# Designing a Minibinder Against a MarR Family Transcriptional Regulator

The target is a MarR family transcriptional regulator from *Nonomuraea phyllanthi*, possibly a single domain of it.

Target sequence: MVLNSLAAAEAAGLNATDYHALNLLDLTGPLTSGELAVRAGLTTGATTRLIDRLERGGHARRVPDPADRRKVMVESAGTPEGLIAAARNA

Starting binder, the first working design: DDDDDDFDIDAEYLKRQLETMQDTAQQAMDRVKAAAKSGDPAATARFAARYVSKLFNNYEYYAYLRKKLS

In silico complex, binder last:
Amino acid sequence: MVLNSLAAAEAAGLNATDYHALNLLDLTGPLTSGELAVRAGLTTGATTRLIDRLERGGHARRVPDPADRRKVMVESAGTPEGLIAAARNA
Amino acid sequence: DDDDDDFDIDAEYLKRQLETMQDTAQQAMDRVKAAAKSGDPAATARFAARYVSKLFNNYEYYAYLRKKLS
């Protein structure tokens, strides 16, 4: 396999866990922080800090759930083309 | 300590990660199927390629976690 996701994470300034969470968001679409925590295998606190790191880096953002505006979803800020380019450059 | 920030990587954690990755893969496949119903073959092919790429990224992450266990 020619893709190297850990190298792509390093190039983006992300640790392995942060990059994995972004991959999950790209695969599933927007998730609540609780749904992300389950899939990433993290505590709720670790997930909140991870989301904060992704937002600070411009990789993710919190958005309202269109079905329930009281819920907050997390979504990847990257585009499909941008993620392919980062992986290729790794 | 209700909101434990630390995670321990052990065999049970890896088993749960594998199970959640399989669930994530199923949800991503459902999104590819939905895109295919939209009727644009080029967009469907690009979406499918991203799906395969992201699955390989998840596999590499699982391998990384397994290495930390050993």

The structures here are computed, and so is the direction of every change in binding; no measurement has confirmed either.

## Trial 1: Threonine in place of Arg31, leucine in place of Lys54

Arg31, on the binder's first helix, hydrogen-bonds through its side chain to the backbone of the target's Asp26, Leu27 and Thr28, and rests against Thr28. Lys54, on the second helix, lies against the target's Asn23, Asp26 and Leu27 and forms a salt bridge with Asp26. It is this pair of mutations that is being evaluated, and the resulting binder is predicted to be a looser binder of the target than the working design, which stays unchanged. The model gives no reliable placement for either new side chain. Both mutations remove a positive charge near the target's acidic Asp26, which may contribute, but the trial cannot divide the loss between them.

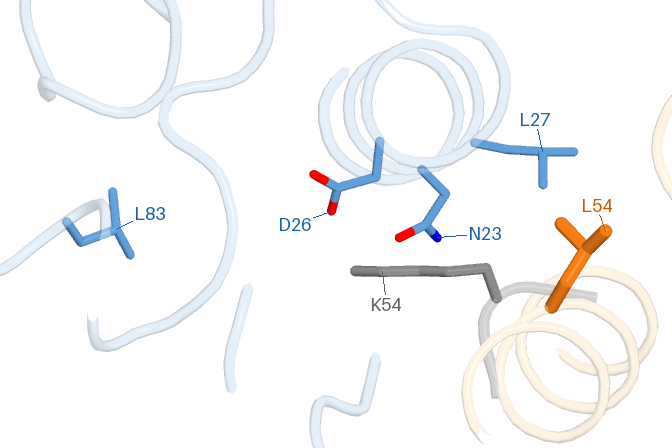
Leucine in place of Lys54, with the old side chain in gray, the new one in orange and the target's residues, including Asn23, Asp26 and Leu27, in blue. Here and below, any dashes link polar atoms that lie close in one sampled model; the discussion ignores those that don't recur across predictions.

## Trial 2: Threonine in place of Asn58

Asn58, on the second helix, makes only light contact with the target's His20, Asn23, Leu24 and Leu27. For threonine in place of Asn58, predicted binding to the target is steady, and the working design is kept. Thr58 touches the same surface just as lightly, without Leu24. Elsewhere, the binder's Tyr13 moves its hydrogen bond from the backbone of the target's Gly41 to that of Ala40, Gln17 gains bonds to His20 and to the backbone of Arg39, and Tyr61 loses its bond to Thr17. One small polar side chain has replaced another, which may be why little changes.

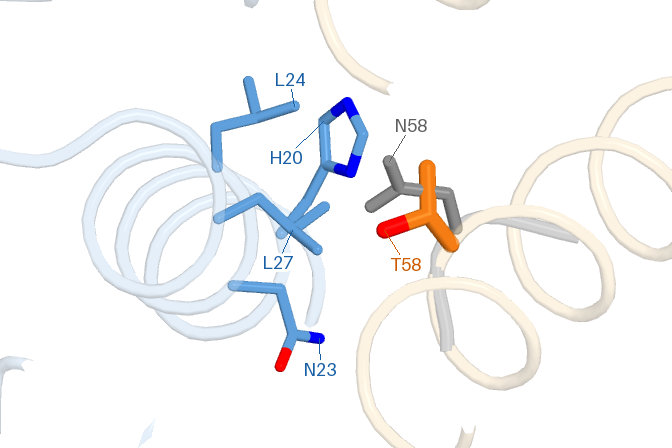
Threonine in place of Asn58, with the target's His20, Asn23, Leu24 and Leu27.

## Trial 3: Serine in place of Gln17

Gln17, on the first helix, brushes the target's Val38, Arg39, Ala40 and Gly41. Predicted binding of this binder to the target, given serine in place of Gln17, drops, so the mutation is not carried forward. The model finds no dependable position for Ser17. Serine is shorter than glutamine and probably reaches less of this surface.

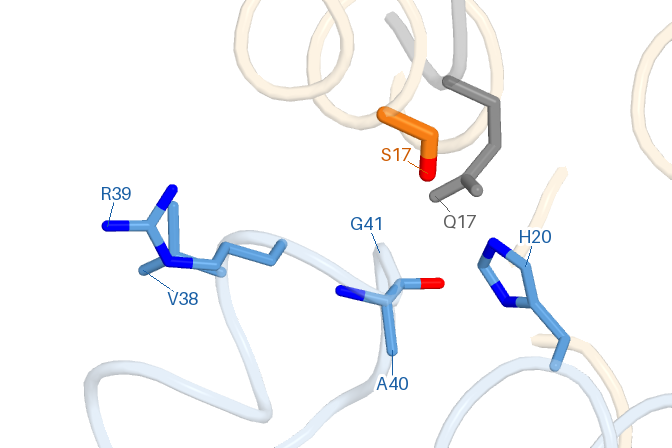
Serine in place of Gln17, near the target's Val38, Arg39, Ala40 and Gly41.

## Trial 4: Methionine in place of Asn58

The working design still has Asn58, lightly touching the target's His20, Asn23, Leu24 and Leu27. It is binding to the target that is assessed for the methionine variant; the variant is predicted to bind much more strongly than the working design, and Met58 is carried forward. Its side chain now sits firmly against Leu24 and Leu27. A likely reason is that a long nonpolar side chain suits two leucines better than a small polar one.

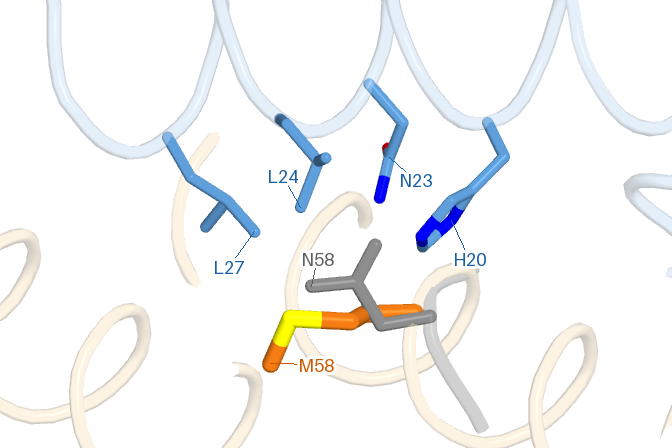
Methionine in place of Asn58, with the target's His20, Asn23, Leu24 and Leu27.

## Trial 5: Valine in place of Lys54

In the working design, Lys54 uses its backbone to hydrogen-bond to the target's Asn23, while its side chain lies along Asp26 and Leu27 and forms a salt bridge with Asp26. The valine change seems, by prediction, to hurt badly, and Lys54 stays. No trustworthy placement emerges for Val54. Valine is uncharged and nonpolar, so it cannot replace the salt bridge to Asp26, which probably accounts for part of the loss.

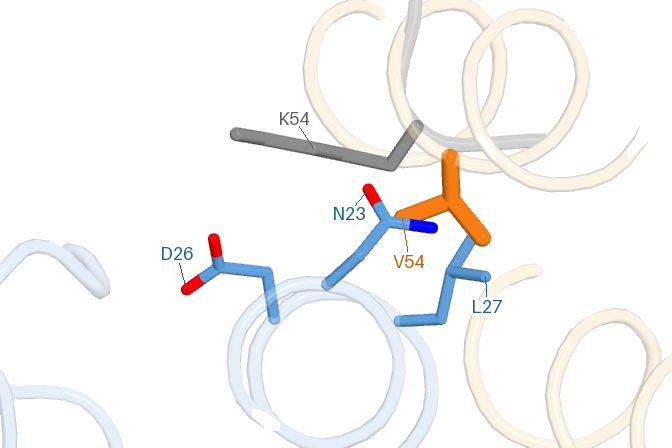
Valine in place of Lys54, laid onto the earlier design's pose, with the target's Asn23, Asp26 and Leu27.

## Trial 6: Isoleucine in place of Gln27

Gln27, on the first helix, hydrogen-bonds to the target's Arg39. It is isoleucine in place of Gln27 that is being evaluated, and the resulting binder is predicted to be a tighter binder of the target than the working design; Ile27 joins it. The bond to Arg39 is gone, and Ile27 rests against the target's Thr28 instead. Perhaps this nonpolar contact is worth more than the polar one it replaces.

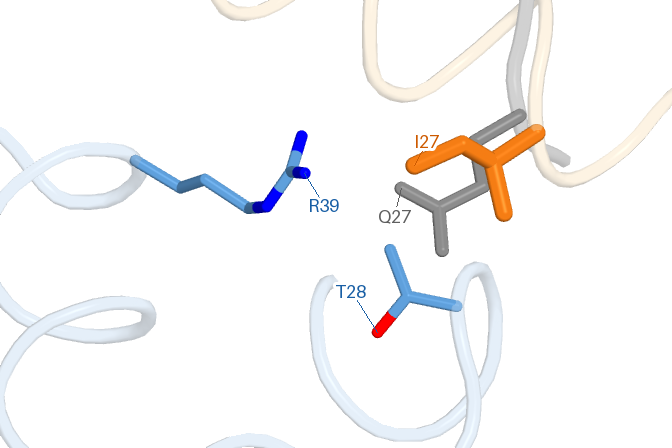
Isoleucine in place of Gln27, with the target's Thr28 and Arg39.

## Trial 7: Aspartate in place of Gln17

Gln17 still only skims the target's Val38, Arg39, Ala40 and Gly41. For aspartate in place of Gln17, predicted binding to the target is far lower, and glutamine is retained. Asp17 makes no lasting contact with the target, and the whole binder shifts. The binder's Thr20 now meets Arg39, but Asp5 loses its salt bridge with the target's Arg49, and Phe7 loses its contacts with Gly41 and Thr43. A negative charge near Arg39 might look favorable, yet no pairing appears; the contacts do not show why the binder moves.

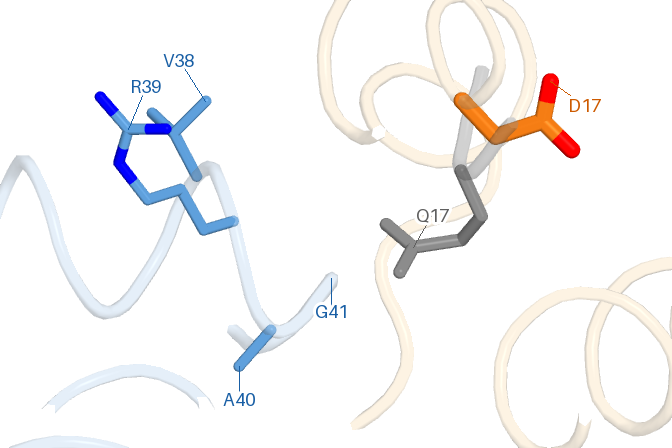
Aspartate in place of Gln17, near the target's Val38, Arg39, Ala40 and Gly41.

## Trial 8: Glutamine in place of Asp5, histidine in place of Tyr61

Asp5, in the binder's leading loop, sits against the target's Ala46 and forms a salt bridge with Arg49. Tyr61, on the second helix, lies against Ala16, Thr17 and His20 and hydrogen-bonds to Thr17. Predicted binding of this binder to the target, given both mutations, stays level, and neither is adopted. Gln5 only grazes Thr43, and His61 keeps His20 alone, while the binder's Asn57 gains a hydrogen bond to the target's Tyr19. That new bond may offset some of the losses, but the two mutations' effects cannot be separated.

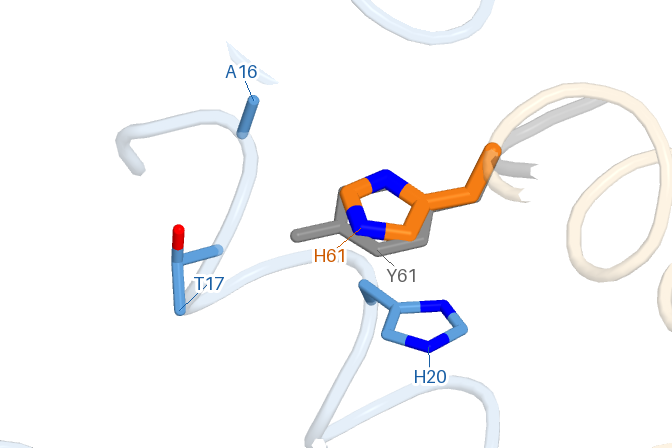
Histidine in place of Tyr61, with the target's Ala16, Thr17 and His20.

## Trial 9: Leucine in place of Asn57

Asn57, on the second helix, rests against the target's Ser5. It is binding to the target that is assessed for the leucine variant; the variant is predicted to bind about as strongly as the working design, which keeps Asn57. Leu57 still meets Ser5 and adds Tyr19 and Asn23. The added contact may count for little because a nonpolar side chain is meeting largely polar neighbors.

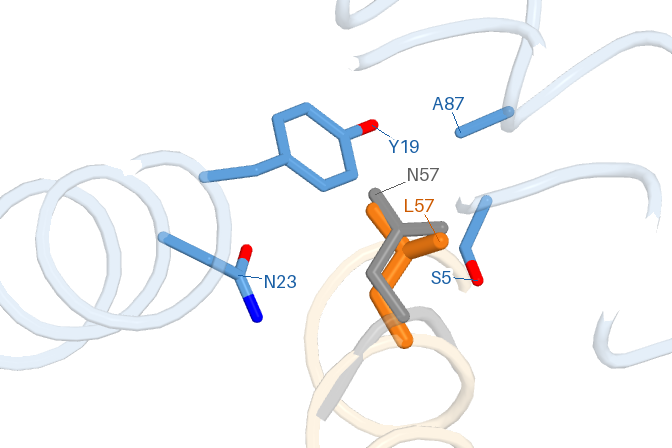
Leucine in place of Asn57, with target residues including Ser5, Tyr19 and Asn23.

## Trial 10: Glutamate in place of Lys54

Lys54 again contributes its backbone hydrogen bond to the target's Asn23, its contacts with Asp26 and Leu27, and its salt bridge with Asp26. The glutamate change seems, by prediction, to hurt severely, and it is left behind. The model cannot place Glu54 with confidence. The mutation turns a positive charge negative beside Asp26, so repulsion probably replaces attraction.

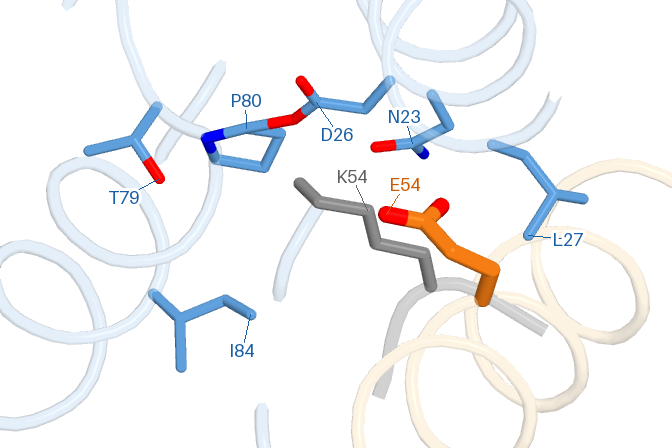
Glutamate in place of Lys54, with target residues including Asn23, Asp26 and Leu27.

## Trial 11: Tryptophan in place of Asp4

Asp4, in the leading loop, hydrogen-bonds through its backbone to the target's Thr43. It is tryptophan in place of Asp4 that is being evaluated, and the resulting binder is predicted to be about as tight a binder of the target as the working design, which remains as it was. Trp4 lightly touches Ala16 and Thr17, and the neighboring Asp5 loses its salt bridge with Arg49. The contacts alone do not explain why binding holds level.

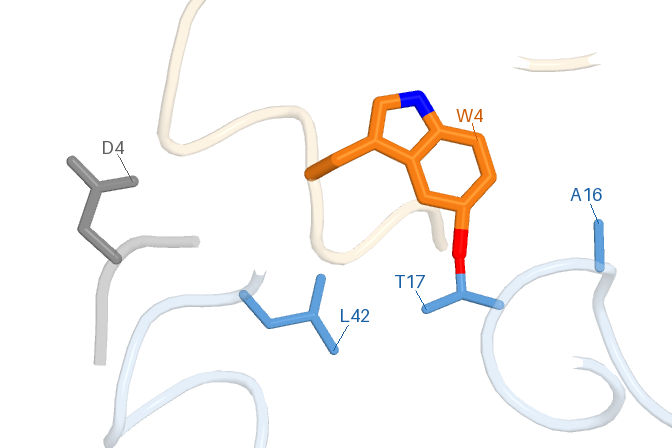
Tryptophan in place of Asp4, with the old binder laid onto the new pose and the target's Ala16, Thr17 and Leu42.

## Trial 12: Lysine in place of Tyr61

Tyr61 lies against the target's Ala16, Thr17 and His20, with a hydrogen bond to Thr17. For lysine in place of Tyr61, predicted binding to the target is lower, and tyrosine stays. Lys61 keeps only His20. The binder's Tyr64 loses Ala16, and Asp5 loses Arg49. Arg31 exchanges a bond to the backbone of Thr28 for one to that of Asp26, Gln17 gains a bond to the backbone of Val38, and Thr20 meets Arg39. Losing the aromatic ring probably weakens the contact around Ala16.

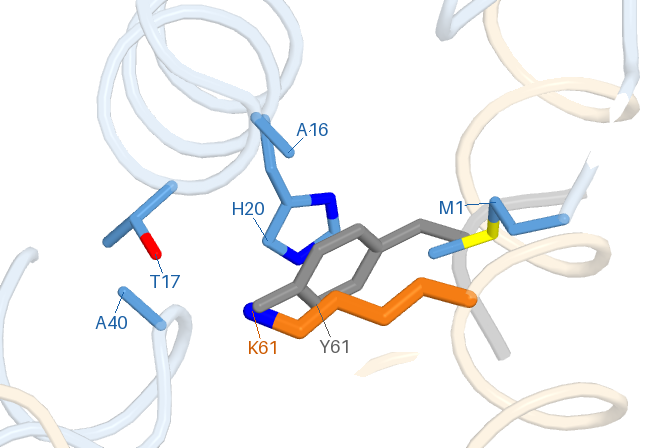
Lysine in place of Tyr61, with target residues including Ala16, Thr17 and His20.

## Trial 13: Asparagine in place of Tyr61

The same tyrosine, with the same contacts to the target's Ala16, Thr17 and His20, is replaced by a smaller polar residue. Predicted binding of this binder to the target, given asparagine in place of Tyr61, drops sharply, and the mutation is not kept. Asn61 touches and hydrogen-bonds to His20, but the binder shifts and Tyr64 again loses Ala16. Thr20 gains Arg39, while Lys54 bonds to Asn23 through its side chain rather than its backbone. Asparagine has neither the size nor the ring of tyrosine, and its new bond apparently does not compensate.

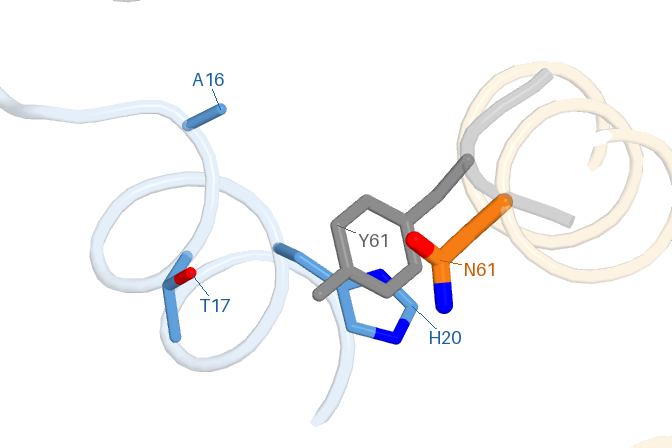
Asparagine in place of Tyr61, with the target's Ala16, Thr17 and His20.

## Trial 14: Methionine in place of Tyr51, asparagine in place of Lys54

Tyr51, on the second helix, makes slight contact with the target's Leu27. Lys54 has its backbone bond to Asn23, its contacts with Asp26 and Leu27, and its salt bridge with Asp26. It is binding to the target that is assessed for the double variant; the variant is predicted to bind more strongly than the working design, and both mutations are carried forward. Met51 now sits squarely against Leu27. Asn54 keeps the backbone bond, touches Asn23, Asp26 and Leu27, and replaces the salt bridge with a hydrogen bond to Asp26. Arg31 trades the backbone of Thr28 for that of Asp26. Better nonpolar contact at Leu27 may help, but neither mutation can be credited alone.

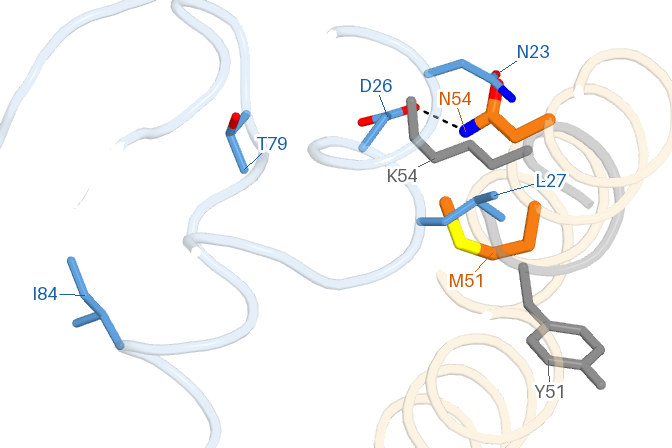
Methionine in place of Tyr51 and asparagine in place of Lys54, with target residues including Asn23, Asp26 and Leu27.

## Trial 15: Glutamate in place of Asp5

In the current working design, Asp5 has no lasting contact with the target. The glutamate change seems, by prediction, to do nothing, and Asp5 stays. Glu5 does gain a backbone hydrogen bond to the target's Thr43 and a salt bridge with Arg49. Why these bring no predicted benefit is not evident from the contacts.

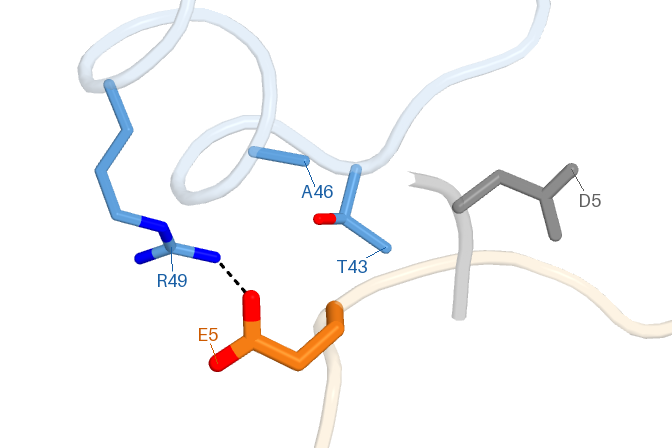
Glutamate in place of Asp5, with the old binder laid onto the new pose and the target's Thr43, Ala46 and Arg49.

## Trial 16: Glutamate in place of Asp5, valine in place of Phe7

Asp5 again lacks a steady partner, while Phe7, also in the loop, lies against the target's Gly41, Leu42 and Thr43. It is this pair of mutations that is being evaluated, and the resulting binder is predicted to be about as tight a binder of the target as the working design, so neither is adopted. Glu5 finds no lasting contact here, and Val7 only grazes Phe7's former neighbors. Asn57 moves from Ser5 to Tyr19, and Glu60 loses its hydrogen bonds to Ser5. The contacts do not account for the level result.

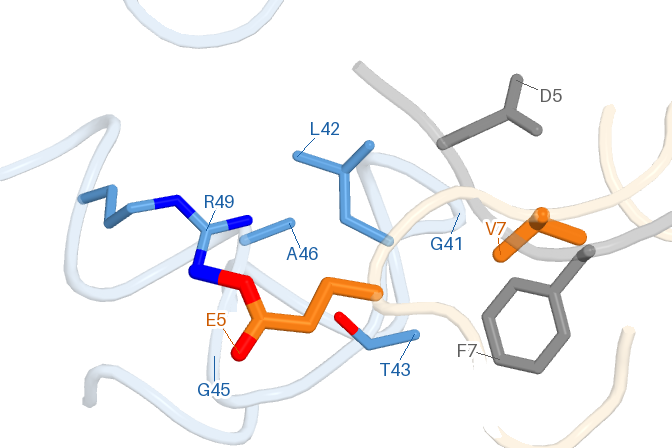
Glutamate in place of Asp5 and valine in place of Phe7, with target residues including Gly41, Leu42, Thr43 and Arg49.

## The best design and what this target wants

The best design is the working design left by Trial 14, carrying Ile27, Met51, Asn54 and Met58. It is predicted to bind far more strongly than the starting binder.

Final binder sequence: DDDDDDFDIDAEYLKRQLETMQDTAQIAMDRVKAAAKSGDPAATARFAARMVSNLFNMYEYYAYLRKKLS

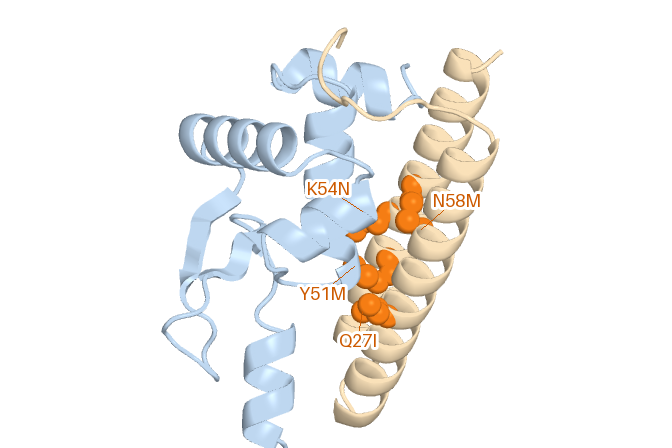
The whole final complex, with the target in pale blue, the binder in pale orange and the side chains that differ from the start shown as orange spheres.

The predictions favor a second helix that offers nonpolar side chains to the target's Leu24 and Leu27. Methionine at binder position 58 is the clearest case, since threonine there brings no gain. Methionine at 51 fits the same pattern, though it was tried only alongside Asn54.

Position 54 needs a side chain compatible with the target's Asp26. Lysine serves, as does asparagine when paired with Met51. Valine and glutamate are predicted to be costly, and leucine appeared only in a losing pair.

Position 61 favors an aromatic residue beside Ala16, Thr17 and His20. Tyrosine is the safest choice; lysine and asparagine both lose, while histidine held level only in company with Gln5.

On the first helix, isoleucine at 27 is favored against Thr28. Glutamine at 17 is best left alone, because both serine and aspartate weaken predicted binding despite its light contacts. Arg31 reaches the target's backbone around Asp26 and is worth keeping, though its replacement was never tested by itself.

The leading loop looks more forgiving: changes at 4 and 5 leave predicted binding level, as does valine at 7 when paired with Glu5. Leucine at 57 is likewise neutral. At these positions, added contacts alone are a poor guide to improvement.